User: How does this nanobody sit on its target, a putative pterin-4-alpha-carbinolamine dehydratase from a Xanthomonadales bacterium?

Target: MTELAKMHCQARQGEADRLPKSETHRWLAELPRWELSADGHSIVRNFKFPDFLTAVAFVNVLAAMAEAENHHPDLELGYGRCSVHFNTHDVGGLSLNDFICASKTDALYAASGADRE

Starting nanobody: QVQLQQSGGGLVQAGGSLRLSCAASGRTDDILLMGWFRQAPGKEREFVGGIFWIGGATTYADSVRGRFTISRDDAKATVYLQMNSLKPEDTAVYYCATITLELILSGGGDLLIWGQGTQVTVSS

Computed backbone of the complex, before any changes:
């Protein structure tokens, strides 16, 4: 669903802003390509690309979105692939920001035409 | 904001070629991606090809790879779609689209600004 992609990240802090497990599963159901990390504190998606330069180009577009939202992923970048990890350090786990940015990342990937999956 | 103006298109015989243009105007320093989509009658709009503005990497749908080529003129903020070896299946309205930093910053619903559309008809 694109409702997350229409939302805007906000400053998140403390346990009150950390998503409970039930809310995490509810939002994750709307992002079927994203997986919860083993410790439950991050969400991750692996993106595929035809080559290294296309992966780098996508990372530059993703970086523009992250800077605009003031909410930044951790990235693992290699030939033809990029793993994107979102978490919210200031809440010690996941906040709504992580799901908002994941949804926007999916939309950017689809619009770029780099989708190899 | 950015506006997109398309040109080119028309009727061509199978095996022929056409070149489409899409010129961006307004705040063009904001462009991150430009690309092309197409929509045949009764079908969903589908991605054709795109170009990342920084670095110039291109992407193509499998159905057009090897036949269509995207290029750009940075000074004119213009992207081109060279369509070769055209088939009747390529008949569609072609739309250019762009992703800009302003759209990402606004948090709005659509990440894309669309051109007006250009009809391409390939006869057998």
């Amino acid at each position: 669903m694109t409702e997350l992609a229409k939302m805007h990240c906000q400053a998140r802090q403390g346990e009150a802003d950390r998503l409970p497990k039930s809310e995490t599963h509810r939002w994750l159901a709307e992002l079927p390509r994203w997986e919860l990390s083993a410790d439950g504190h991050s969400i991750v998606r692996n993106f595929k690309f035809p080559d290294f330069l296309t992966a780098v180009a996508f990372v530059n577009v993703l970086a523009a979105m992250a800077e605009a939202e003031n909410h930044h992923p951790d990235l693992e970048l290699g030939y033809g692939r990029c793993s994107v990890h979102f978490n919210t350090h200031d809440v010690g786990g996941l906040s709504l920001n992580d799901f908002i940015c994941a949804s926007k990342t999916d939309a950017l990937y689809a619009a770029s035409g780099a989708d190899r999956e | 904001q950015v506006q997109l103006q398309q040109s080119g298109g028309g009727l061509v015989q199978a095996g022929g070629s056409l070149r489409l243009s899409c010129a961006a105007s307004g705040r063009t320093d904001d462009i991150l991606l430009m690309g092309w989509f197409r929509q045949a009658p009764g079908k969903e709009r589908e991605f054709v090809g795109g170009i990342f503005w920084i670095g110039g990497a291109t992407t193509y749908a499998d159905s057009v790879r090897g036949r269509f080529t995207i290029s750009r003129d940075d000074a004119k903020a213009t992207v081109y779609l060279q369509m070769n070896s055209l088939k009747p299946e390529d008949t569609a309205v072609y739309y250019c689209a762009t992703i800009t930093l302003e759209l990402i910053l606004s948090g709005g619903g659509d990440l894309l600004i669309w051109g007006q559309g250009t009809q391409v008809t390939v006869s057998s």

Advisor: The structures and outcomes discussed here are all computed, not measured. Numbering runs sequentially along each chain, not by an antibody scheme.

The nanobody covers a largely nonpolar, helical surface. Its CDR1 residues L32 and L33 rest on target V61, while F52 in CDR2 lies against target A57, F58, V61 and S112. Binder F47 and T59 meet the target around S112 and G113. In CDR3, L101, I104 and L105 follow target A64, M65 and A68, and I99, L111 and L112 cover target A107 and A111. Each variant is compared with the template, the best design so far.

User: Does I104V/G107M/G108A impair binding to the target?

Advisor: No, predicted binding is left intact, and the template stays. In CDR3, the shorter V104 keeps target M65 but lets go of L108. Binder M107 settles against target H8, which the glycine only grazed, and binder A108 has no lasting contact. Small gains and losses may cancel.

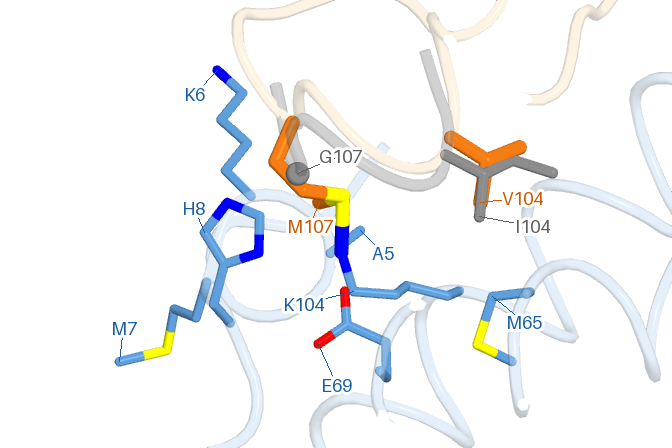
I104V and G107M near target K6, H8 and M65, with old side chains gray, new ones orange and target residues blue. Throughout, dashed lines are the polar contacts of just the one model drawn; the description keeps to bonds found in a majority of the models.

User: Would L32F/L105D/L112Y be preferred over the template?

Advisor: No, the template is predicted to bind far better. These leucines touch target V61, A68 and A111 respectively, and the variant has no reliable pose. Added bulk or a charge on this nonpolar surface could be responsible, but the effects cannot be separated.

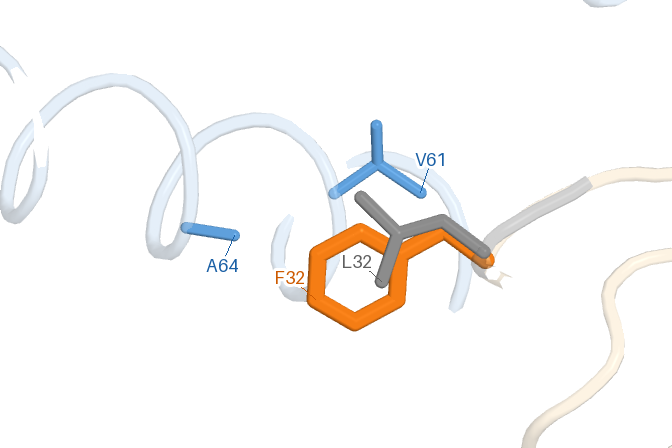
L32F beside target V61 and A64.

User: Should F52L be considered a gain-of-binding variant?

Advisor: No, it loses much of its predicted binding. The template's ring spans target A57, F58, V61 and S112, and with leucine no convincing complex forms in the model. Hydrophobicity alone seems insufficient here; the broad, flat ring probably matters.

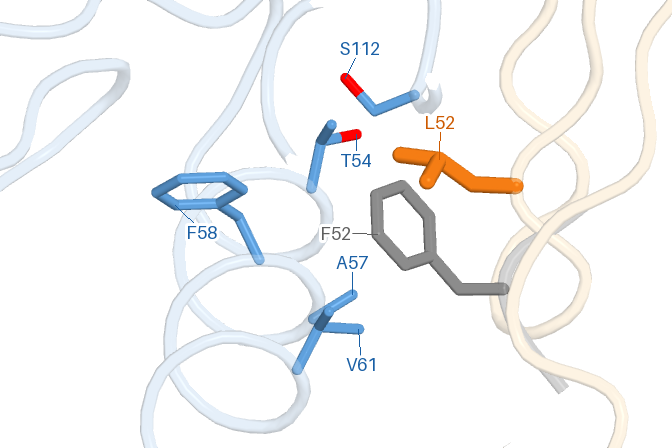
F52L among target A57, F58, V61 and S112.

User: Which way does binding move with F52I/T59I/I99F?

Advisor: Steeply downward in the prediction, with no dependable pose. The variant removes the same ring, replaces the threonine that hydrogen-bonds to the backbone of target S112, and adds bulk over target A111. Given F52L, losing the ring may be explanation enough.

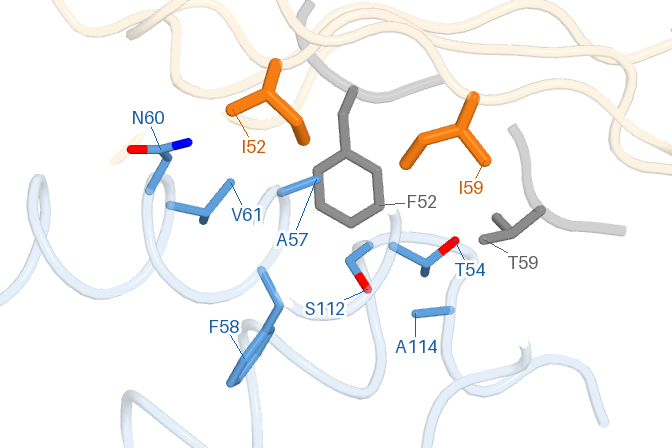
F52I and T59I near target A57, F58, V61 and S112.

User: Does L112H impair binding?

Advisor: No, it improves predicted binding and becomes the template. Like the leucine, this CDR3 histidine lies against target A111, but it also hydrogen-bonds to that residue's backbone. Binder L105 gains a backbone hydrogen bond to target K104 as well. Histidine probably suits this helix end because it supplies a polar partner while preserving the packing.

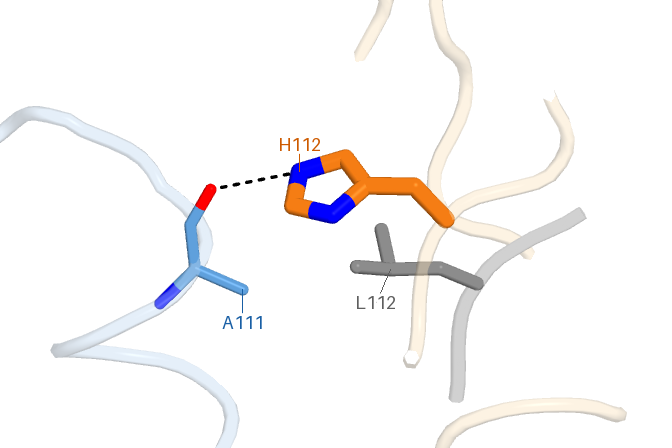
L112H next to target A111.

User: Would L33G/L105Q engage the target better than the template?

Advisor: No, the template is strongly favored in the prediction. Glycine gives up the hold of binder L33 on target V61 and S112. Binder Q105 still touches target A68 but loses E69, and its backbone hydrogen bond moves from target K104 to H8. Both substitutions remove nonpolar surface, so either could be costly.

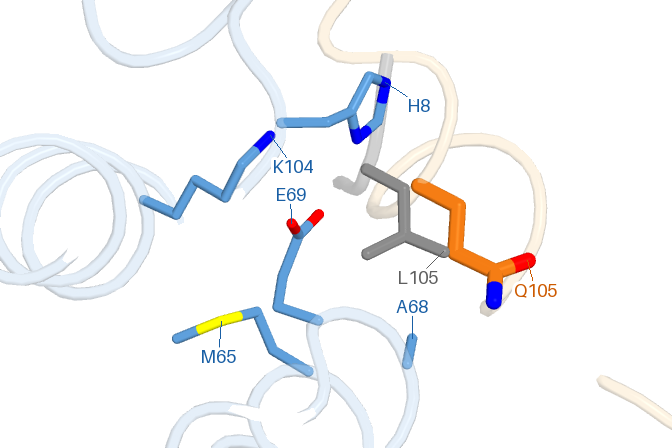
L105Q with target H8, A68, E69 and K104.

User: Does A57V/I104V count as a gain of binding?

Advisor: Yes, it gains predicted binding and is carried forward. In CDR2, binder A57 only brushes target L53 and A57, whereas valine fits against both. Binder V104 retains the isoleucine's contacts with target M65 and L108. The fuller CDR2 packing is the likelier cause, though A57V is not seen alone.

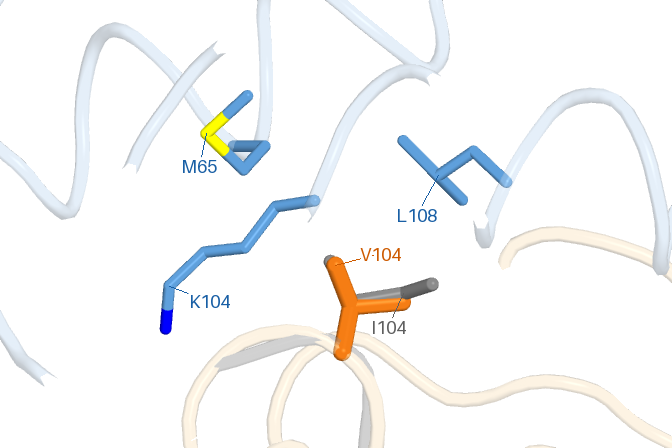
I104V beside target M65, K104 and L108.

User: What is the direction of any change with L33F/S106A/G109D?

Advisor: There is no clear predicted change, so the template stands. Binder F33 keeps target S112 but leaves V61. In CDR3, A106 skims target A5 and K6 much as the serine did, and D109 finds no stable partner. Binder I99 picks up target S112 while binder F52 loses target F58, which looks like an even trade.

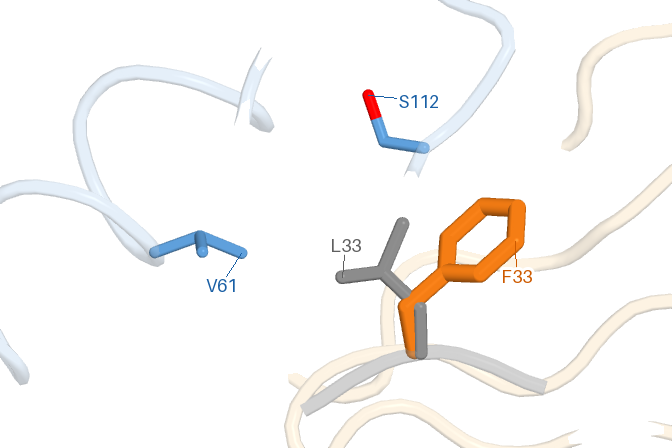
L33F near target V61 and S112.

User: Does L105N weaken binding?

Advisor: Yes, predicted binding is severely impaired. Asparagine preserves the backbone hydrogen bonds to target H8 and K104 and the contact with E69, but no longer covers A68. Binder L111 also slips off target A111, and a new backbone hydrogen bond from binder V104 to target K104 does not compensate. The leucine's nonpolar fit against the helix appears to be what counts.

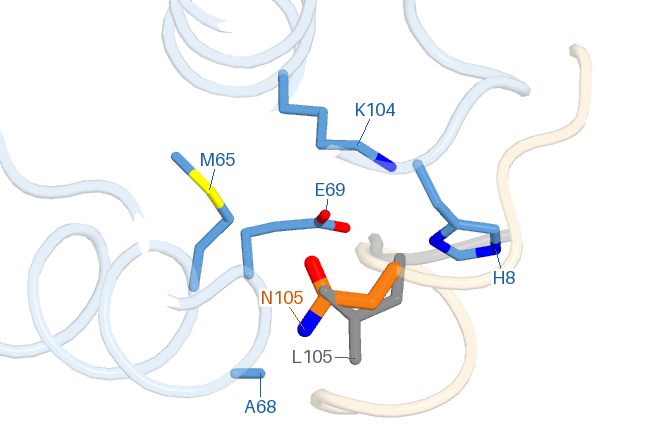
L105N among target H8, A68, E69 and K104.

User: Would L32W/F52I/H112G be preferred over the template?

Advisor: No, the template is expected to bind far better, and the variant's placement is too uncertain to read. It puts a large ring by target V61, removes the ring of binder F52, and discards the histidine that bonds to target A111. Any of these might contribute.

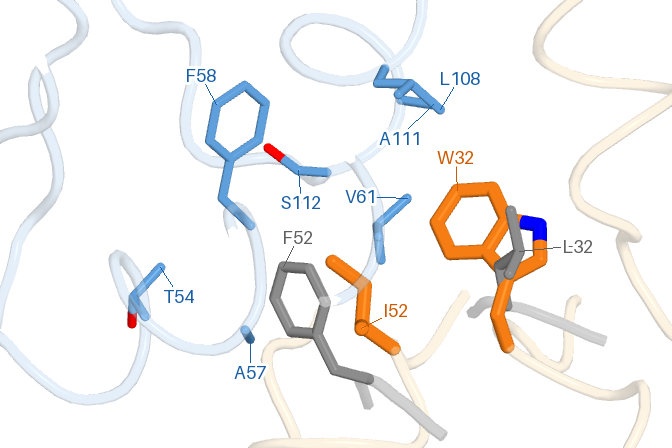
F52I and L32W near target A57, F58, V61 and L108.

User: Is V104W/L105D a gain-of-binding variant?

Advisor: No, it loses predicted binding, and the nanobody shifts. The original CDR3 pair covers target M65, L108, A68 and E69, whereas the replacements merely graze target K6. Binder L33 slides from target V61 to L108 and A111, and binder V57 leaves target L53. Tryptophan may be too large, and aspartate may be repelled by target E69.

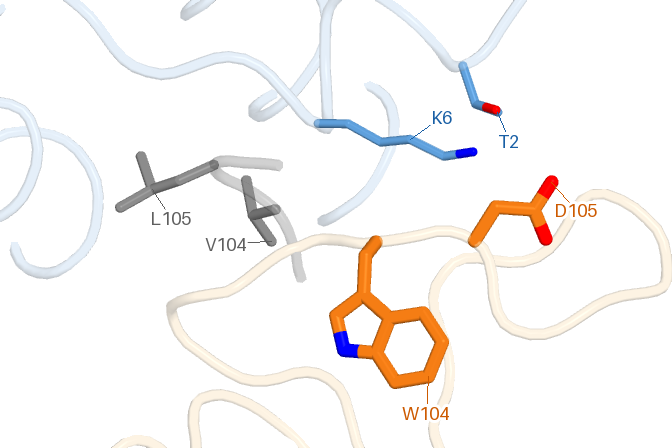
V104W and L105D near target T2 and K6, with the old binder laid onto the new pose.

User: In which direction does L105Y/G107A move binding?

Advisor: Sharply downward, by prediction. Tyrosine still contacts target A68 and E69, and lies against H8 where the leucine's backbone made a hydrogen bond. Binder A107, like the glycine, hardly reaches target A5 and K6. Binder L111 loses target A111, hinting at a disturbed loop, but the contacts do not explain so large a drop.

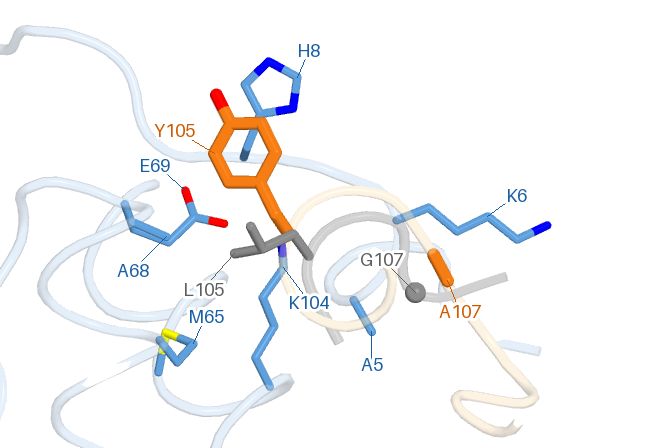
L105Y and G107A with target A5, K6, H8, A68 and E69.

User: Does D110L impair binding?

Advisor: Yes, predicted binding is impaired. The CDR3 aspartate has no persistent target contact, and leucine only brushes target M1. The contacts leave this unexplained, although aspartate might support the loop's shape or suit an exposed position better.

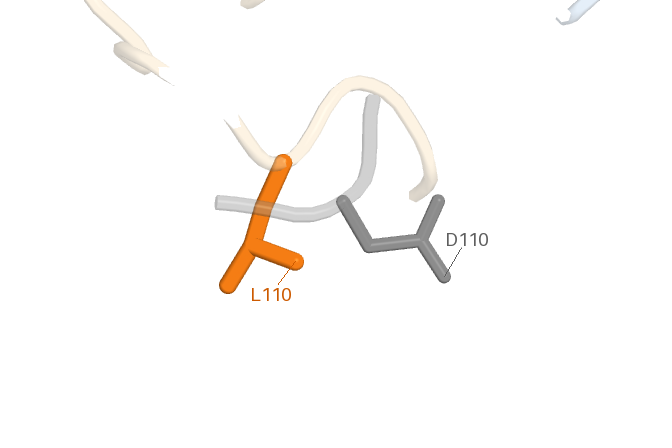
D110L, with no target residue close enough to be drawn.

User: Would I54V/G108A/G109D be preferred over the template?

Advisor: Yes, it is predicted to bind better and becomes the template. Binder D109 forms a salt bridge with target K6, where glycine only skimmed M1. Binder G107 gains backbone hydrogen bonds to target A5 and K6, though binder L101 leaves target A68. In CDR2, V54 grazes target N60 as before, and binder A108 makes no firm contact.

CDR3 thus seems better anchored near the target's N-terminus. Yet G109D makes no salt bridge in L33F/S106A/G109D, so the benefit may depend on its neighbors, perhaps with binder A108 steadying the loop.

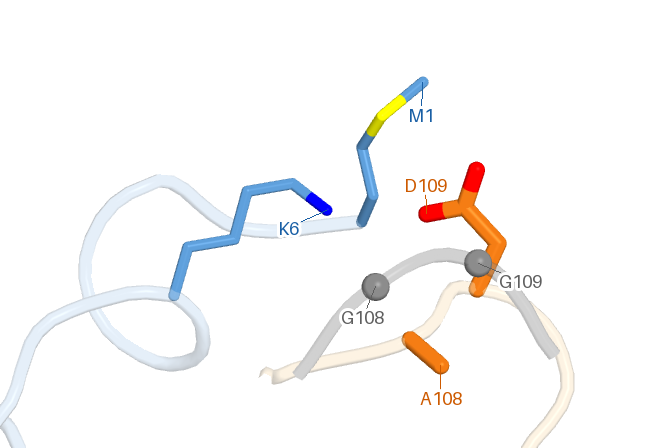
G109D and G108A near target M1 and K6.

User: Should F52Q be considered a gain-of-binding variant?

Advisor: No, the predicted loss is large. Glutamine stays against target A57 and hydrogen-bonds to its backbone, but abandons the ring's contacts with target V61 and A114. That bond is apparently a poor substitute for broad nonpolar coverage.

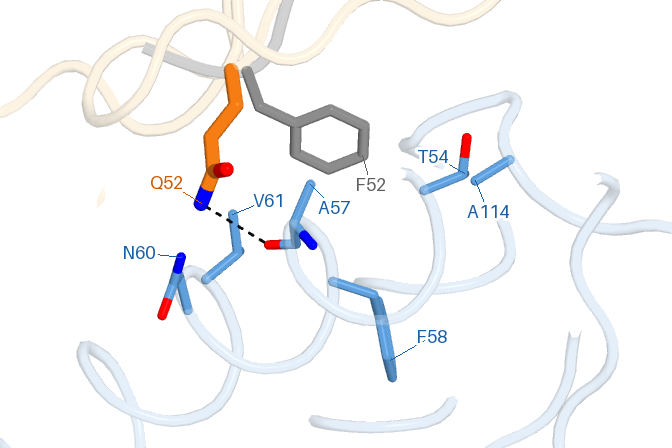
F52Q among target A57, V61 and A114.

User: Which way does binding go with V57I/I99V/L105Y?

Advisor: Downward: predicted binding deteriorates. Binder I57 touches target L53 and A57 just as valine does, while the shorter V99 nearly loses target A111. Binder Y105 again adds packing on target H8. Elsewhere, binder L33 leaves target V61, binder G107 loses its bond to target A5, and binder R65 approaches the like-charged target R116. No single cause can be assigned, but both variants carrying Y105 fall behind.

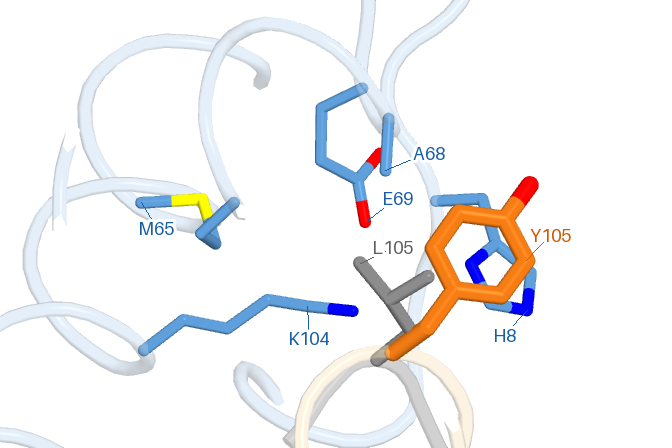
L105Y beside target H8, A68, E69 and K104.

User: Does L32P impair binding?

Advisor: Yes, the model gives weaker binding. Proline still touches target V61, but binder L33 loses that residue and binder V104 loses target M65. Proline's constrained backbone may reshape CDR1 and unsettle the surrounding packing.

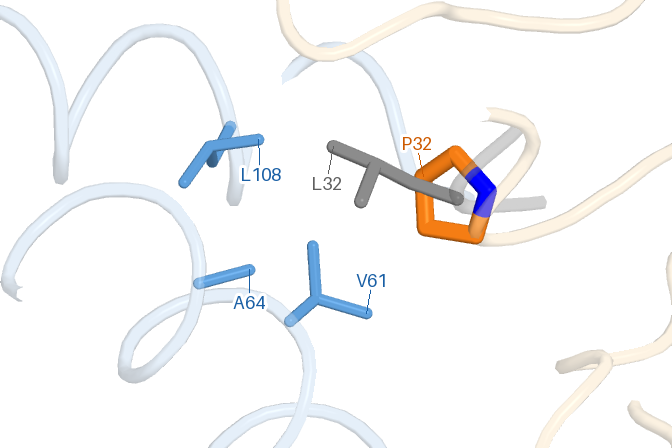
L32P near target V61, A64 and L108.

User: Would I99M be preferred over the template?

Advisor: No, neither is predicted to bind better, and the template is kept. Methionine reaches target L108 in place of A111, while binder L33 loses target V61 and binder F52 loses target A114. A flexible nonpolar chain seems tolerated here, without net benefit.

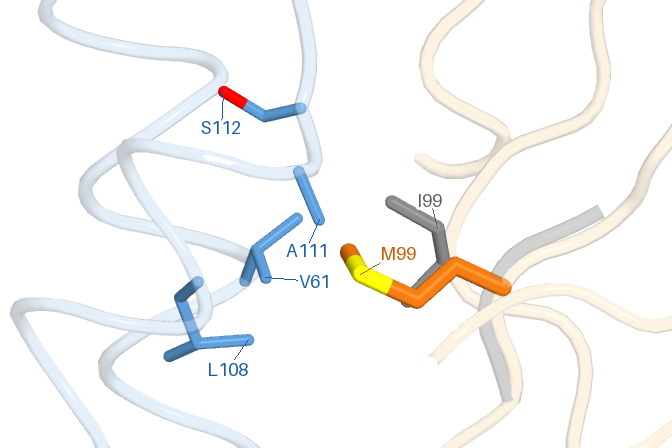
I99M with target V61, L108, A111 and S112.

User: Which design is best overall?

Advisor: It is the one carrying I54V/A57V/I104V/G108A/G109D/L112H. Its modelled interface is confident, and it is predicted to bind far better than the starting nanobody.

Final design: QVQLQQSGGGLVQAGGSLRLSCAASGRTDDILLMGWFRQAPGKEREFVGGIFWVGGVTTYADSVRGRFTISRDDAKATVYLQMNSLKPEDTAVYYCATITLELVLSGADDLHIWGQGTQVTVSS

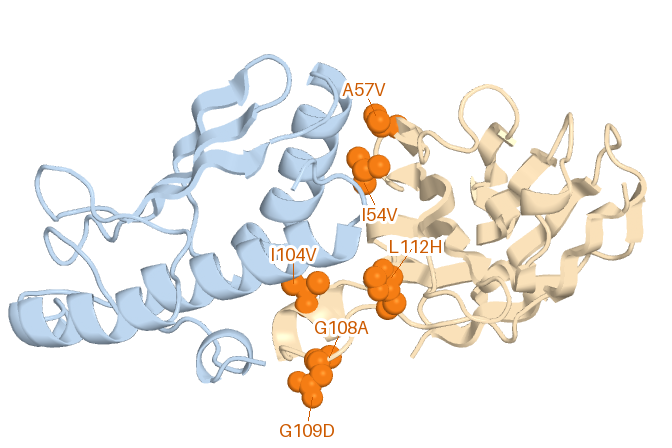
The whole final complex, with the target pale blue, the binder pale orange and side chains that differ from the start as orange spheres.

User: What does this target want from a binder?

Advisor: The predictions favor closely fitted nonpolar side chains over its helices. Binder position 52 does best with phenylalanine across target A57 and V61, and position 105 with leucine against target A68 and E69; every variant replacing either fares worse. Leucines at binder 32 and 33 cover target V61, though 33 can accept phenylalanine. Valine suits binder 57 beside target L53, valine or isoleucine suits 104 against target M65, and isoleucine or methionine suits 99.

Around that core, the predictions favor polar groups with a definite partner: binder H112 at the backbone of target A111, and binder D109 at target K6, in a loop that also has G107 and A108. They favor keeping binder D110 too, despite its lack of steady contact.

They argue against aliphatic or amide replacements for binder F52, polar residues or tyrosine at 105, and proline at 32. Large rings at binder 32 or 104 and glycine at 33 also look unpromising, although those appear only alongside other substitutions.